User: The target is a DUF3106 domain-containing protein from Alteromonadales.

Target sequence: MKIRFAFLSLFIVVRGAVAASELGPPEGVSEEDWKAYLNLKKDRKAMLKKRFENELRIAPPLPPWKKHPDHQSGSMFWRMGVGEEYLTDYFSVYLKYASDDELKAYKLKYPAPRGWQDWYKEN

Starting minibinder sequence: SKLDEKIKKTLKDNLEKIAYFADLIKEGIDLKEVKKTVKRIKFSLFDIYIDINDFDISEENKEFFKKVLKLFLELEKELKKKMAEVGIDDDQ

Here is the predicted structure of the unmutated complex.
């Protein structure tokens, strides 16, 4: 993390964590929808962390290009349904929570082909 | 910034999805699955909204967010209207 951004992030992250619960909805969004989102976000985050610890860490998921090799990166398959779920609830979760050593080994075992390399650069 | 570029990419992706699902809604195709994906778009936009308020995000991306959010709210309204027209009430 960059020094300037880290300094601002520390100050804003403390207020942001408190302010996120006090931050009102964006323009055009009801208070009801906003509060439902905050509740679901909290519950979903906890569920995904449990999935990592109890399932994905023990048996790492195949990357998308191995799991569904006949669907190109960026196709609509990955943007809805089971393809989207695999990316958001399995693959991304492993990349987010795996240790540095686990992720290094994973990336060596499963090199990213063209179209998928950006997924490794963000982690 | 790295976060600023990620937001831009996510907004572009959401905009493409909004256009795609507008067509599915118009045709009444797979509306229950469309509803689930529209909800994911909504949460993606709300995540960006939080980031815009927590971090120093470019004015270009703040304006882009407002435009995409407006289009999303129109999509959600059309989805609700279409589901009512075809007699699907999947709020349960």
């Amino acid at each position: 993390m960059k020094i300037r951004f880290a300094f601002l992030s520390l100050f804003i992250v403390v207020r942001g964590a408190v302010a996120a619960s006090e931050l009102g909805p964006p323009e055009g969004v009801s208070e009801e929808d906003w509060k439902a989102y905050l509740n679901l976000k909290k519950d979903r985050k906890a569920m995904l962390k449990k999935r990592f610890e109890n399932e994905l860490r023990i048996a790492p998921p195949l990357p998308p290009w191995k799991k569904h090799p006949d669907h190109q990166s960026g196709s609509m398959f990955w943007r809805m349904g089971v393809g989207e779920e695999y990316l958001t609830d399995y693959f991304s979760v492993y990349l987010k929570y795996a240790s540095d050593d686990e992720l290094k080994a994973y990336k060596l075992k499963y090199p990213a082909p063209r179209g998928w390399q950006d997924w490794y650069k963000e982690n | 910034s790295k976060l600023d570029e990620k937001i831009k990419k996510t907004l572009k992706d959401n905009l493409e999805k909004i256009a795609y699902f507008a067509d599915l809604i118009k045709e009444g195709i797979d509306l229950k699955e469309v509803k689930k994906t529209v909800k994911r778009i909504k949460f993606s936009l709300f995540d960006i909204y939080i980031d815009i308020n927590d971090f120093d995000i470019s004015e270009e991306n703040k304006e882009f967010f407002k435009k995409v959010l407006k289009l999303f709210l129109e999509l959600e309204k059309e989805l609700k209207k279409k589901m009512a027209e075809v007699g699907i009430d999947d709020d349960q």

Advisor: All structures and outcomes here are a model's predictions, plausible but untested by experiment.

User: Binder Thr37 touches target Met80, while binder Tyr49 lies against target Leu23, Pro25, Pro26 and Trp34, hydrogen-bonding to the Gly24 and Pro25 backbone. Do Thr37→Ser and Tyr49→Trp make the binder stickier?

Advisor: Yes, it is predicted to be stickier and becomes the running best. Ser37 bonds to target Gly81's backbone, Trp49 keeps everything but the Pro25 bond, and binder Phe65 reaches target Pro26. Tryptophan's ring may suit this nonpolar patch and its exposed backbone, though either change could be responsible.

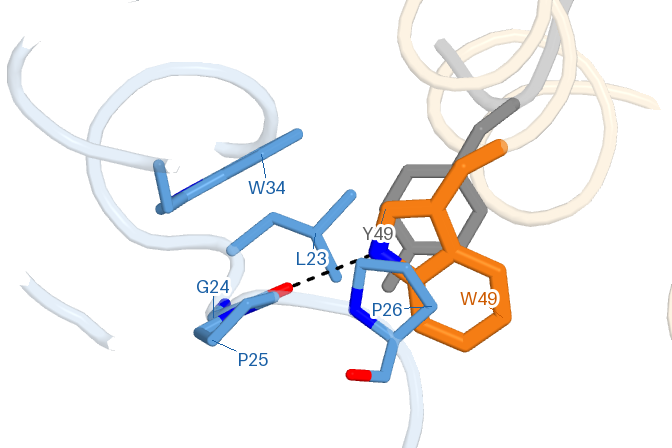
Tyr49→Trp, old side chain gray and new orange, with target Leu23 to Pro26 and Trp34 in blue. These views use one predicted model apiece and draw its polar contacts as dashes; some don't hold up in repeat predictions, and the text doesn't count them.

User: I'm planning Phe46→Asp, Asp47→Asn and Leu73→Val. Phe46 contacts target Val29, Trp34 and Tyr37, Asp47 bonds to target Tyr37 and Lys41, and Leu73 touches target Gly28. What happens to binding?

Advisor: Predicted binding decreases sharply, so the mutant is dropped. The model cannot place it reliably. Putting a charge among nonpolar residues while removing the Lys41 salt bridge probably explains much of this.

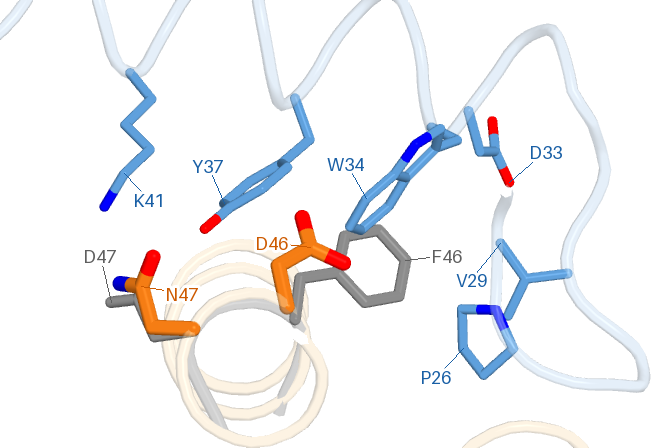
Phe46→Asp and Asp47→Asn overlaid on the earlier pose, with target Val29, Trp34, Tyr37 and Lys41.

User: Good or bad for binding: Lys2→Arg, Tyr20→Met, Ile50→Leu and Phe55→Tyr? Tyr20 touches target Met76 and Met80, Ile50 touches target Trp34 and Tyr37, and the others lack steady contacts.

Advisor: Neither, as modelled, so the running best stands. Met20 meets target Met76 and Arg79, Leu50 keeps both aromatic partners, Arg2 only grazes the target and Tyr55 stays clear. The swaps at 20 and 50 probably preserve similar hydrophobic packing.

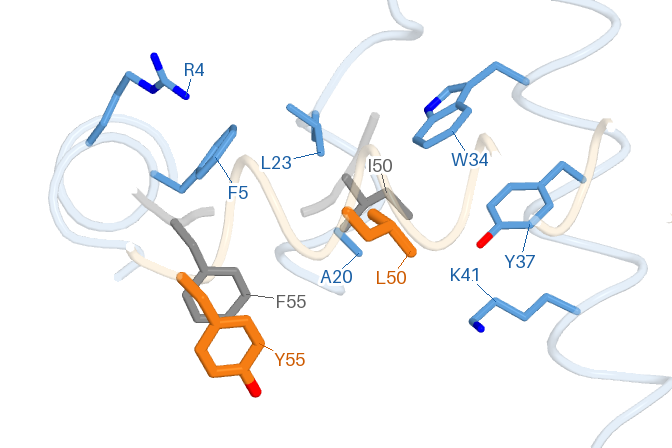
Ile50→Leu and Phe55→Tyr, with target residues including Trp34 and Tyr37.

User: Say whether Phe46→Leu with Asn53→His hurts or helps. Phe46 sits against target Val29, Trp34 and Tyr37, and Asn53 against target Leu23.

Advisor: Neither is predicted, and they aren't kept. Leu46 holds the same partners and adds target Pro26, which binder Phe65 loses. His53 still touches Leu23. Position 46 apparently needs hydrophobic bulk, not necessarily a ring.

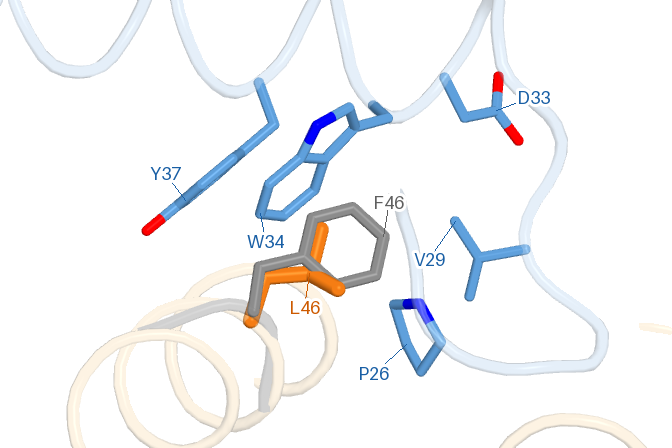
Phe46→Leu, with target Pro26, Val29, Trp34 and Tyr37.

User: Do Tyr20→Leu, Asp30→His and Phe43→Met make it stickier? Tyr20 touches target Met76 and Met80, Asp30 has no steady partner, and Phe43 touches target Tyr37 and Leu40.

Advisor: Yes, the model rates it stickier, making it the running best. Leu20 contacts target Met76 and Arg79, and Met43 adds target Lys41. Binder His30, Leu24 and Glu33 gather around target Met80, and binder Lys9 pairs with target Glu122, though binder Asp13 and Lys17 release target Arg79. Better burial of Met80 may contribute, but no change is isolated.

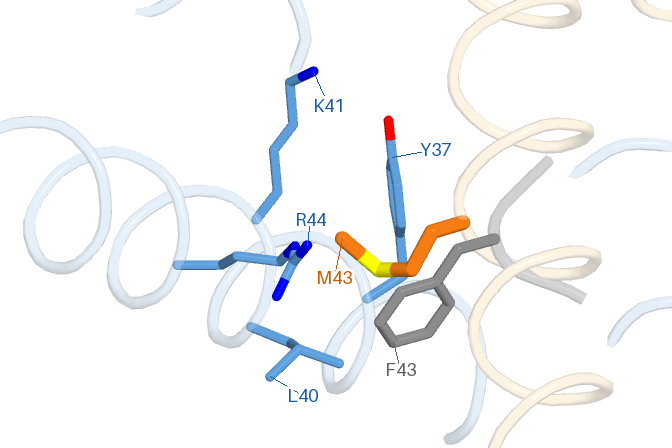
Phe43→Met, with target Tyr37, Leu40, Lys41 and Arg44.

User: I'm planning Lys9→Arg and Glu16→Asp. The current residues form salt bridges with target Glu122 and Arg79, respectively. What happens?

Advisor: Computed binding stays put, as does the running best. Arg9 keeps its bridge, while the shorter Asp16 only brushes Arg79, suggesting that this pairing is dispensable.

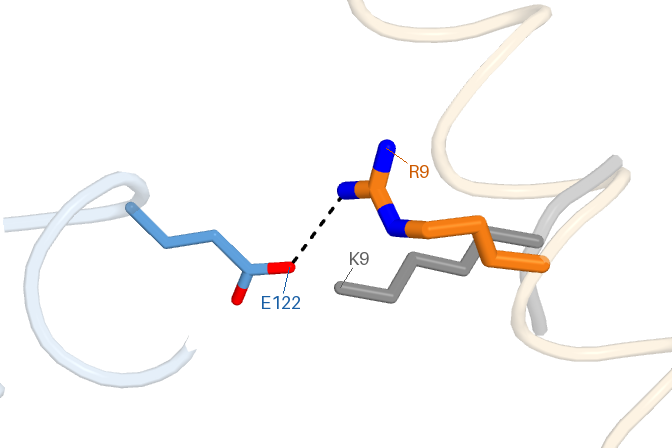
Lys9→Arg, with target Glu122.

User: Good or bad: Glu33→Asp, Phe65→Gly and Leu69→Ala? Glu33 touches target Met80 and Gly81, and the other two cover target Pro26.

Advisor: Bad, by prediction, so they are discarded. Asp33 keeps its contacts, but Gly65 and Ala69 no longer reach the target, and binder Leu73 loses target Gly28 and Val29. The third helix's lost packing is the likely cost, and glycine may also destabilize that helix.

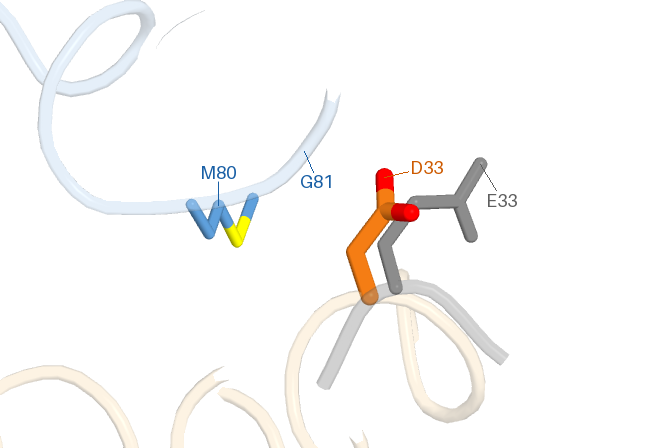
Glu33→Asp, with target Met80 and Gly81.

User: Say whether Leu69→Arg with Leu73→Met hurts or helps. Leu69 rests on target Pro26, and Leu73 on target Gly28 and Val29.

Advisor: The pair is predicted to hurt and isn't kept. Arg69 retains Pro26 and bonds to target Glu27's backbone, but Met73 loses Val29 and binder Phe65 leaves Pro26. An exposed hydrogen bond may not repay looser packing on this loop.

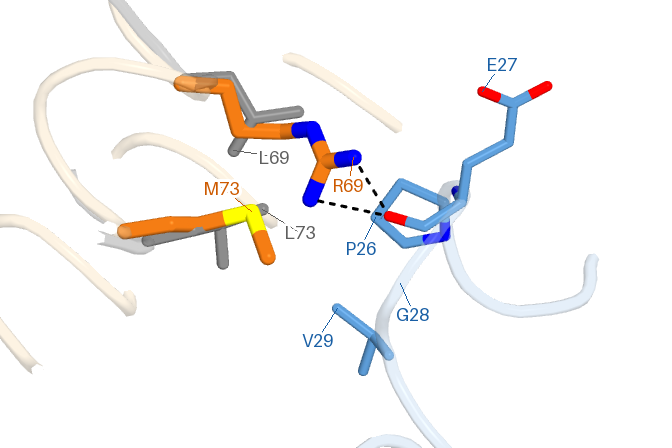
Leu69→Arg and Leu73→Met, with target Pro26 to Val29.

User: Do His30→Asp and Trp49→Tyr make it stickier? His30 touches target Met80, and Trp49 covers target Leu23 to Pro26 and Trp34.

Advisor: No, it is modelled as less sticky, so both are rejected. Asp30 still touches Met80 and Tyr49 regains the Pro25 backbone bond, but binder Lys9 loses target Glu122 and binder Phe65 loses target Pro26. Either reversal could be the cause.

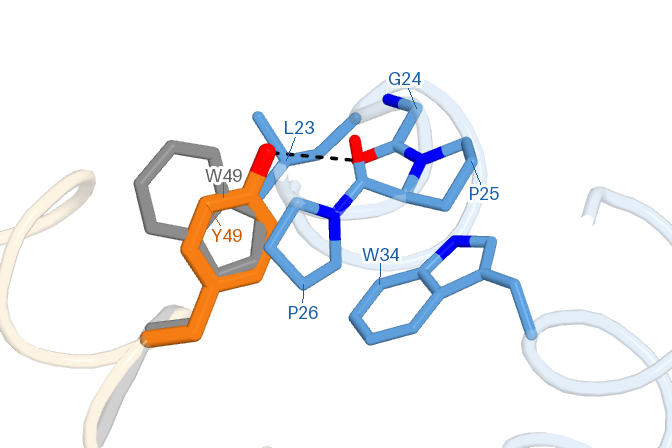
Trp49→Tyr, with target Leu23 to Pro26 and Trp34.

User: I'm planning Met43→Ile and Phe46→His. Met43 contacts target Tyr37, Leu40 and Lys41, and Phe46 contacts target Val29, Trp34 and Tyr37. What happens?

Advisor: Predicted binding falls steeply, and the running best stands. The binder shifts, leaving Ile43 on target Leu40 and Arg44, and His46 on target Tyr37 and Leu40, away from Val29 and Trp34. Histidine is probably too polar for a spot that accepts leucine, though Ile43 may contribute.

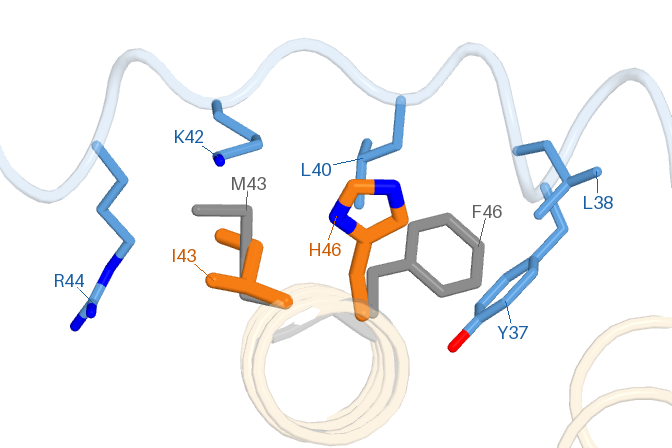
Phe46→His and Met43→Ile, with the old binder overlaid on the new pose, beside target Tyr37, Leu40 and Arg44.

User: Good or bad: Asp23→Glu, Trp49→His and Val86→Asn? Only Trp49 has steady contacts, with target Leu23 to Pro26 and Trp34.

Advisor: Neither, in the prediction, so nothing is carried forward. Glu23 and Asn86 stay off the target, while His49 reproduces tryptophan's contacts, including the bond to target Gly24. Both rings carry an NH, which may matter more than size.

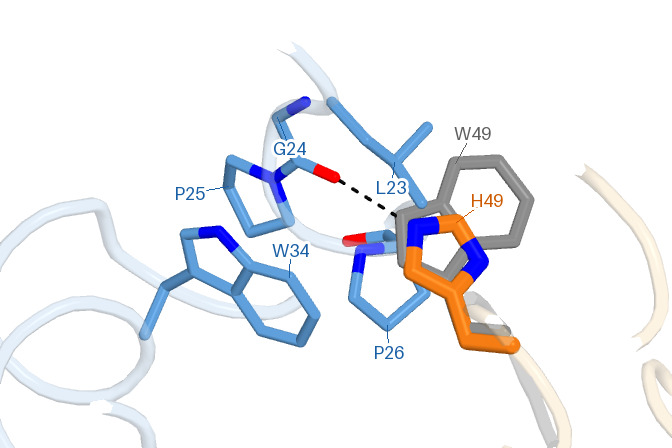
Trp49→His, with target Leu23 to Pro26 and Trp34.

User: Say whether Lys42→Tyr, Ile50→Gln and Leu73→Phe hurt or help. Lys42 pairs with target Asp33, Ile50 touches target Trp34 and Tyr37, and Leu73 touches target Gly28 and Val29.

Advisor: They are predicted to hurt badly and are dropped. Tyr42 gives up the salt bridge, while Phe73 keeps leucine's partners. Gln50 still touches Trp34 but trades packing on Tyr37 for hydrogen bonds to it and target Lys41. The lost charge pair and a polar group among aromatics are both plausible causes.

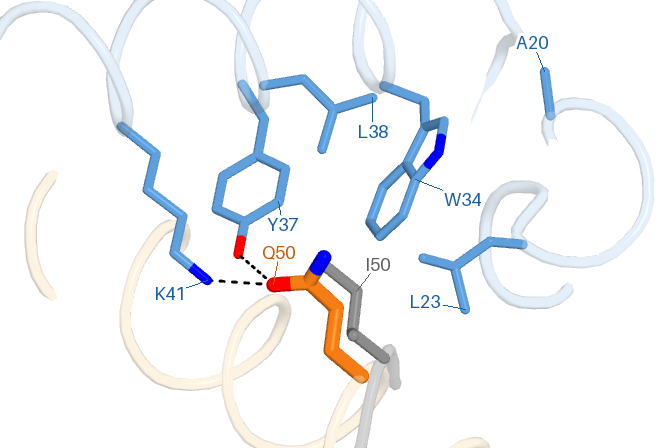
Ile50→Gln, with target Trp34, Tyr37 and Lys41.

User: Do Ala19→Phe, Ser37→Thr and Trp49→Tyr make it stickier? Ala19 has no steady partner, Ser37 now bonds to target Glu84, and Trp49 covers target Leu23 to Pro26 and Trp34.

Advisor: No, the model has it less sticky, so the running best stays. Phe19 finds no partner and Thr37 keeps the bond. Tyr49 again adds the Pro25 bond while binder Phe65 loses target Pro26. Two setbacks involving tyrosine suggest it fits less well, though neither isolates it.

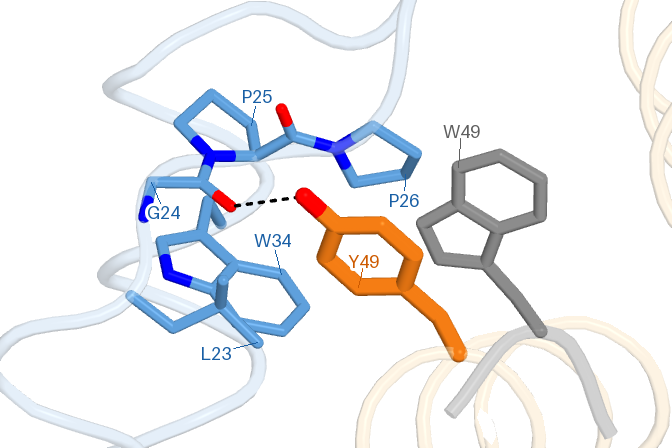
Trp49→Tyr, with target Leu23 to Pro26 and Trp34.

User: I'm planning Leu20→Phe, Asp47→Gln and Leu73→Ile. Leu20 touches target Met76 and Arg79, Asp47 bonds to target Tyr37 and Lys41, and Leu73 touches target Gly28 and Val29. What happens?

Advisor: Expected binding decreases, so these aren't kept. Phe20 loses Arg79, Ile73 loses Val29, and Gln47 holds Lys41 by a hydrogen bond instead of a salt bridge. That lysine probably prefers an acid, although the lost packing could also matter.

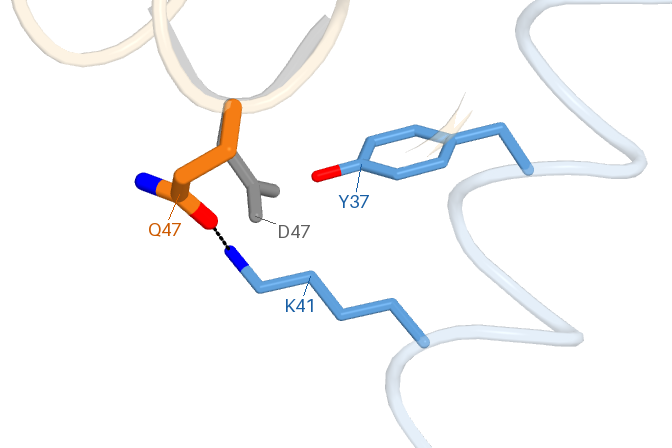
Asp47→Gln, with target Tyr37 and Lys41.

User: Good or bad: Lys17→Ser, Glu33→Asp, Asp54→Gln and Phe55→Asn? Lys17 pairs with target Glu84, Glu33 touches target Met80 and Gly81, and the others lack steady contacts.

Advisor: Good, by prediction, and this becomes the running best. Ser17 hydrogen-bonds to target Arg79, and binder Asp13 regains its salt bridge to that arginine, adding a backbone bond. Binder Asp33 keeps Met80, Gln54 skims target Gly16, Ala19 and Ala20, and Asn55 stays clear. Removing a positive charge beside Arg79 may help, though credit can't be assigned.

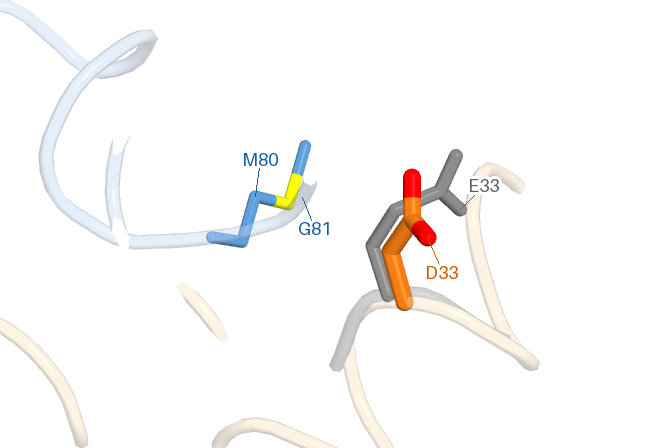
Glu33→Asp, with target Met80 and Gly81.

User: Say whether Leu20→Val, Phe21→Glu and Leu73→Lys hurt or help. Leu20 touches target Met76 and Arg79, Phe21 touches target Met80, and Leu73 touches target Gly28.

Advisor: They hurt greatly in the model and are discarded. Val20 and Glu21 hardly reach the target, and binder Asp13 loses target Arg79, while Lys73 still meets Gly28. A shorter side chain and a charged one probably leave the two methionines poorly covered.

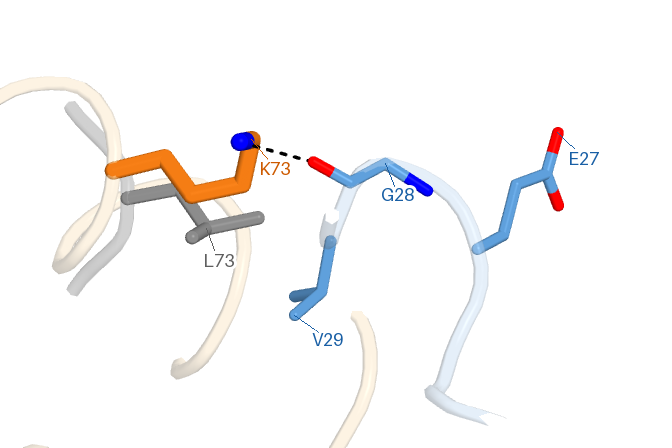
Leu73→Lys, with target Glu27, Gly28 and Val29.

User: Which design is best overall, and what does this target want?

Advisor: The best carries Lys17→Ser, Tyr20→Leu, Asp30→His, Glu33→Asp, Thr37→Ser, Phe43→Met, Tyr49→Trp, Asp54→Gln and Phe55→Asn. Its predicted binding is far better than the start's, with a confidently modelled interface.

Final sequence: SKLDEKIKKTLKDNLESIALFADLIKEGIHLKDVKKSVKRIKMSLFDIWIDINQNDISEENKEFFKKVLKLFLELEKELKKKMAEVGIDDDQ

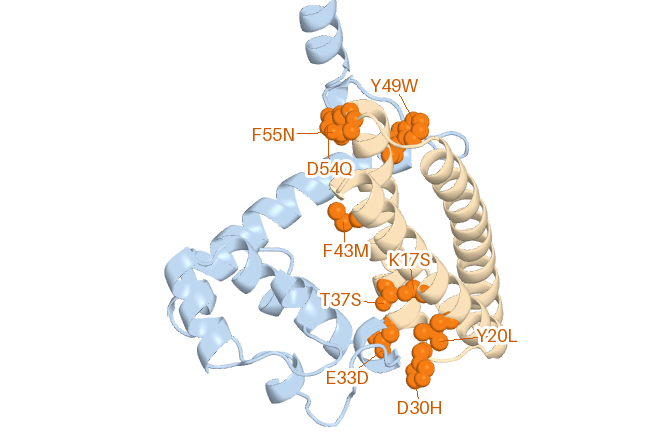
The final complex, target pale blue and binder pale orange, with changed side chains as orange spheres.

The predictions favor hydrophobic side chains on the binder's second helix, around target Trp34 and Tyr37: Met43, Phe or Leu at 46, and Ile or Leu at 50. Alongside them, they favor Trp or His at 49, and binder Lys42 and Asp47 opposite target Asp33 and Lys41.

On either side, they favor binder Leu20 and Phe21 over target Met76 and Met80, binder Asp13 and Ser17 beside target Arg79, and binder Phe65, Leu69 and Leu73 along the target loop around Pro26.

Since the changes come in groups, the warnings are inferences. The predictions argue against polar residues at binder positions 21, 46 and 50, neutralizing 42 or 47, shrinking 20, 65 or 69, and trading packing for extra hydrogen bonds.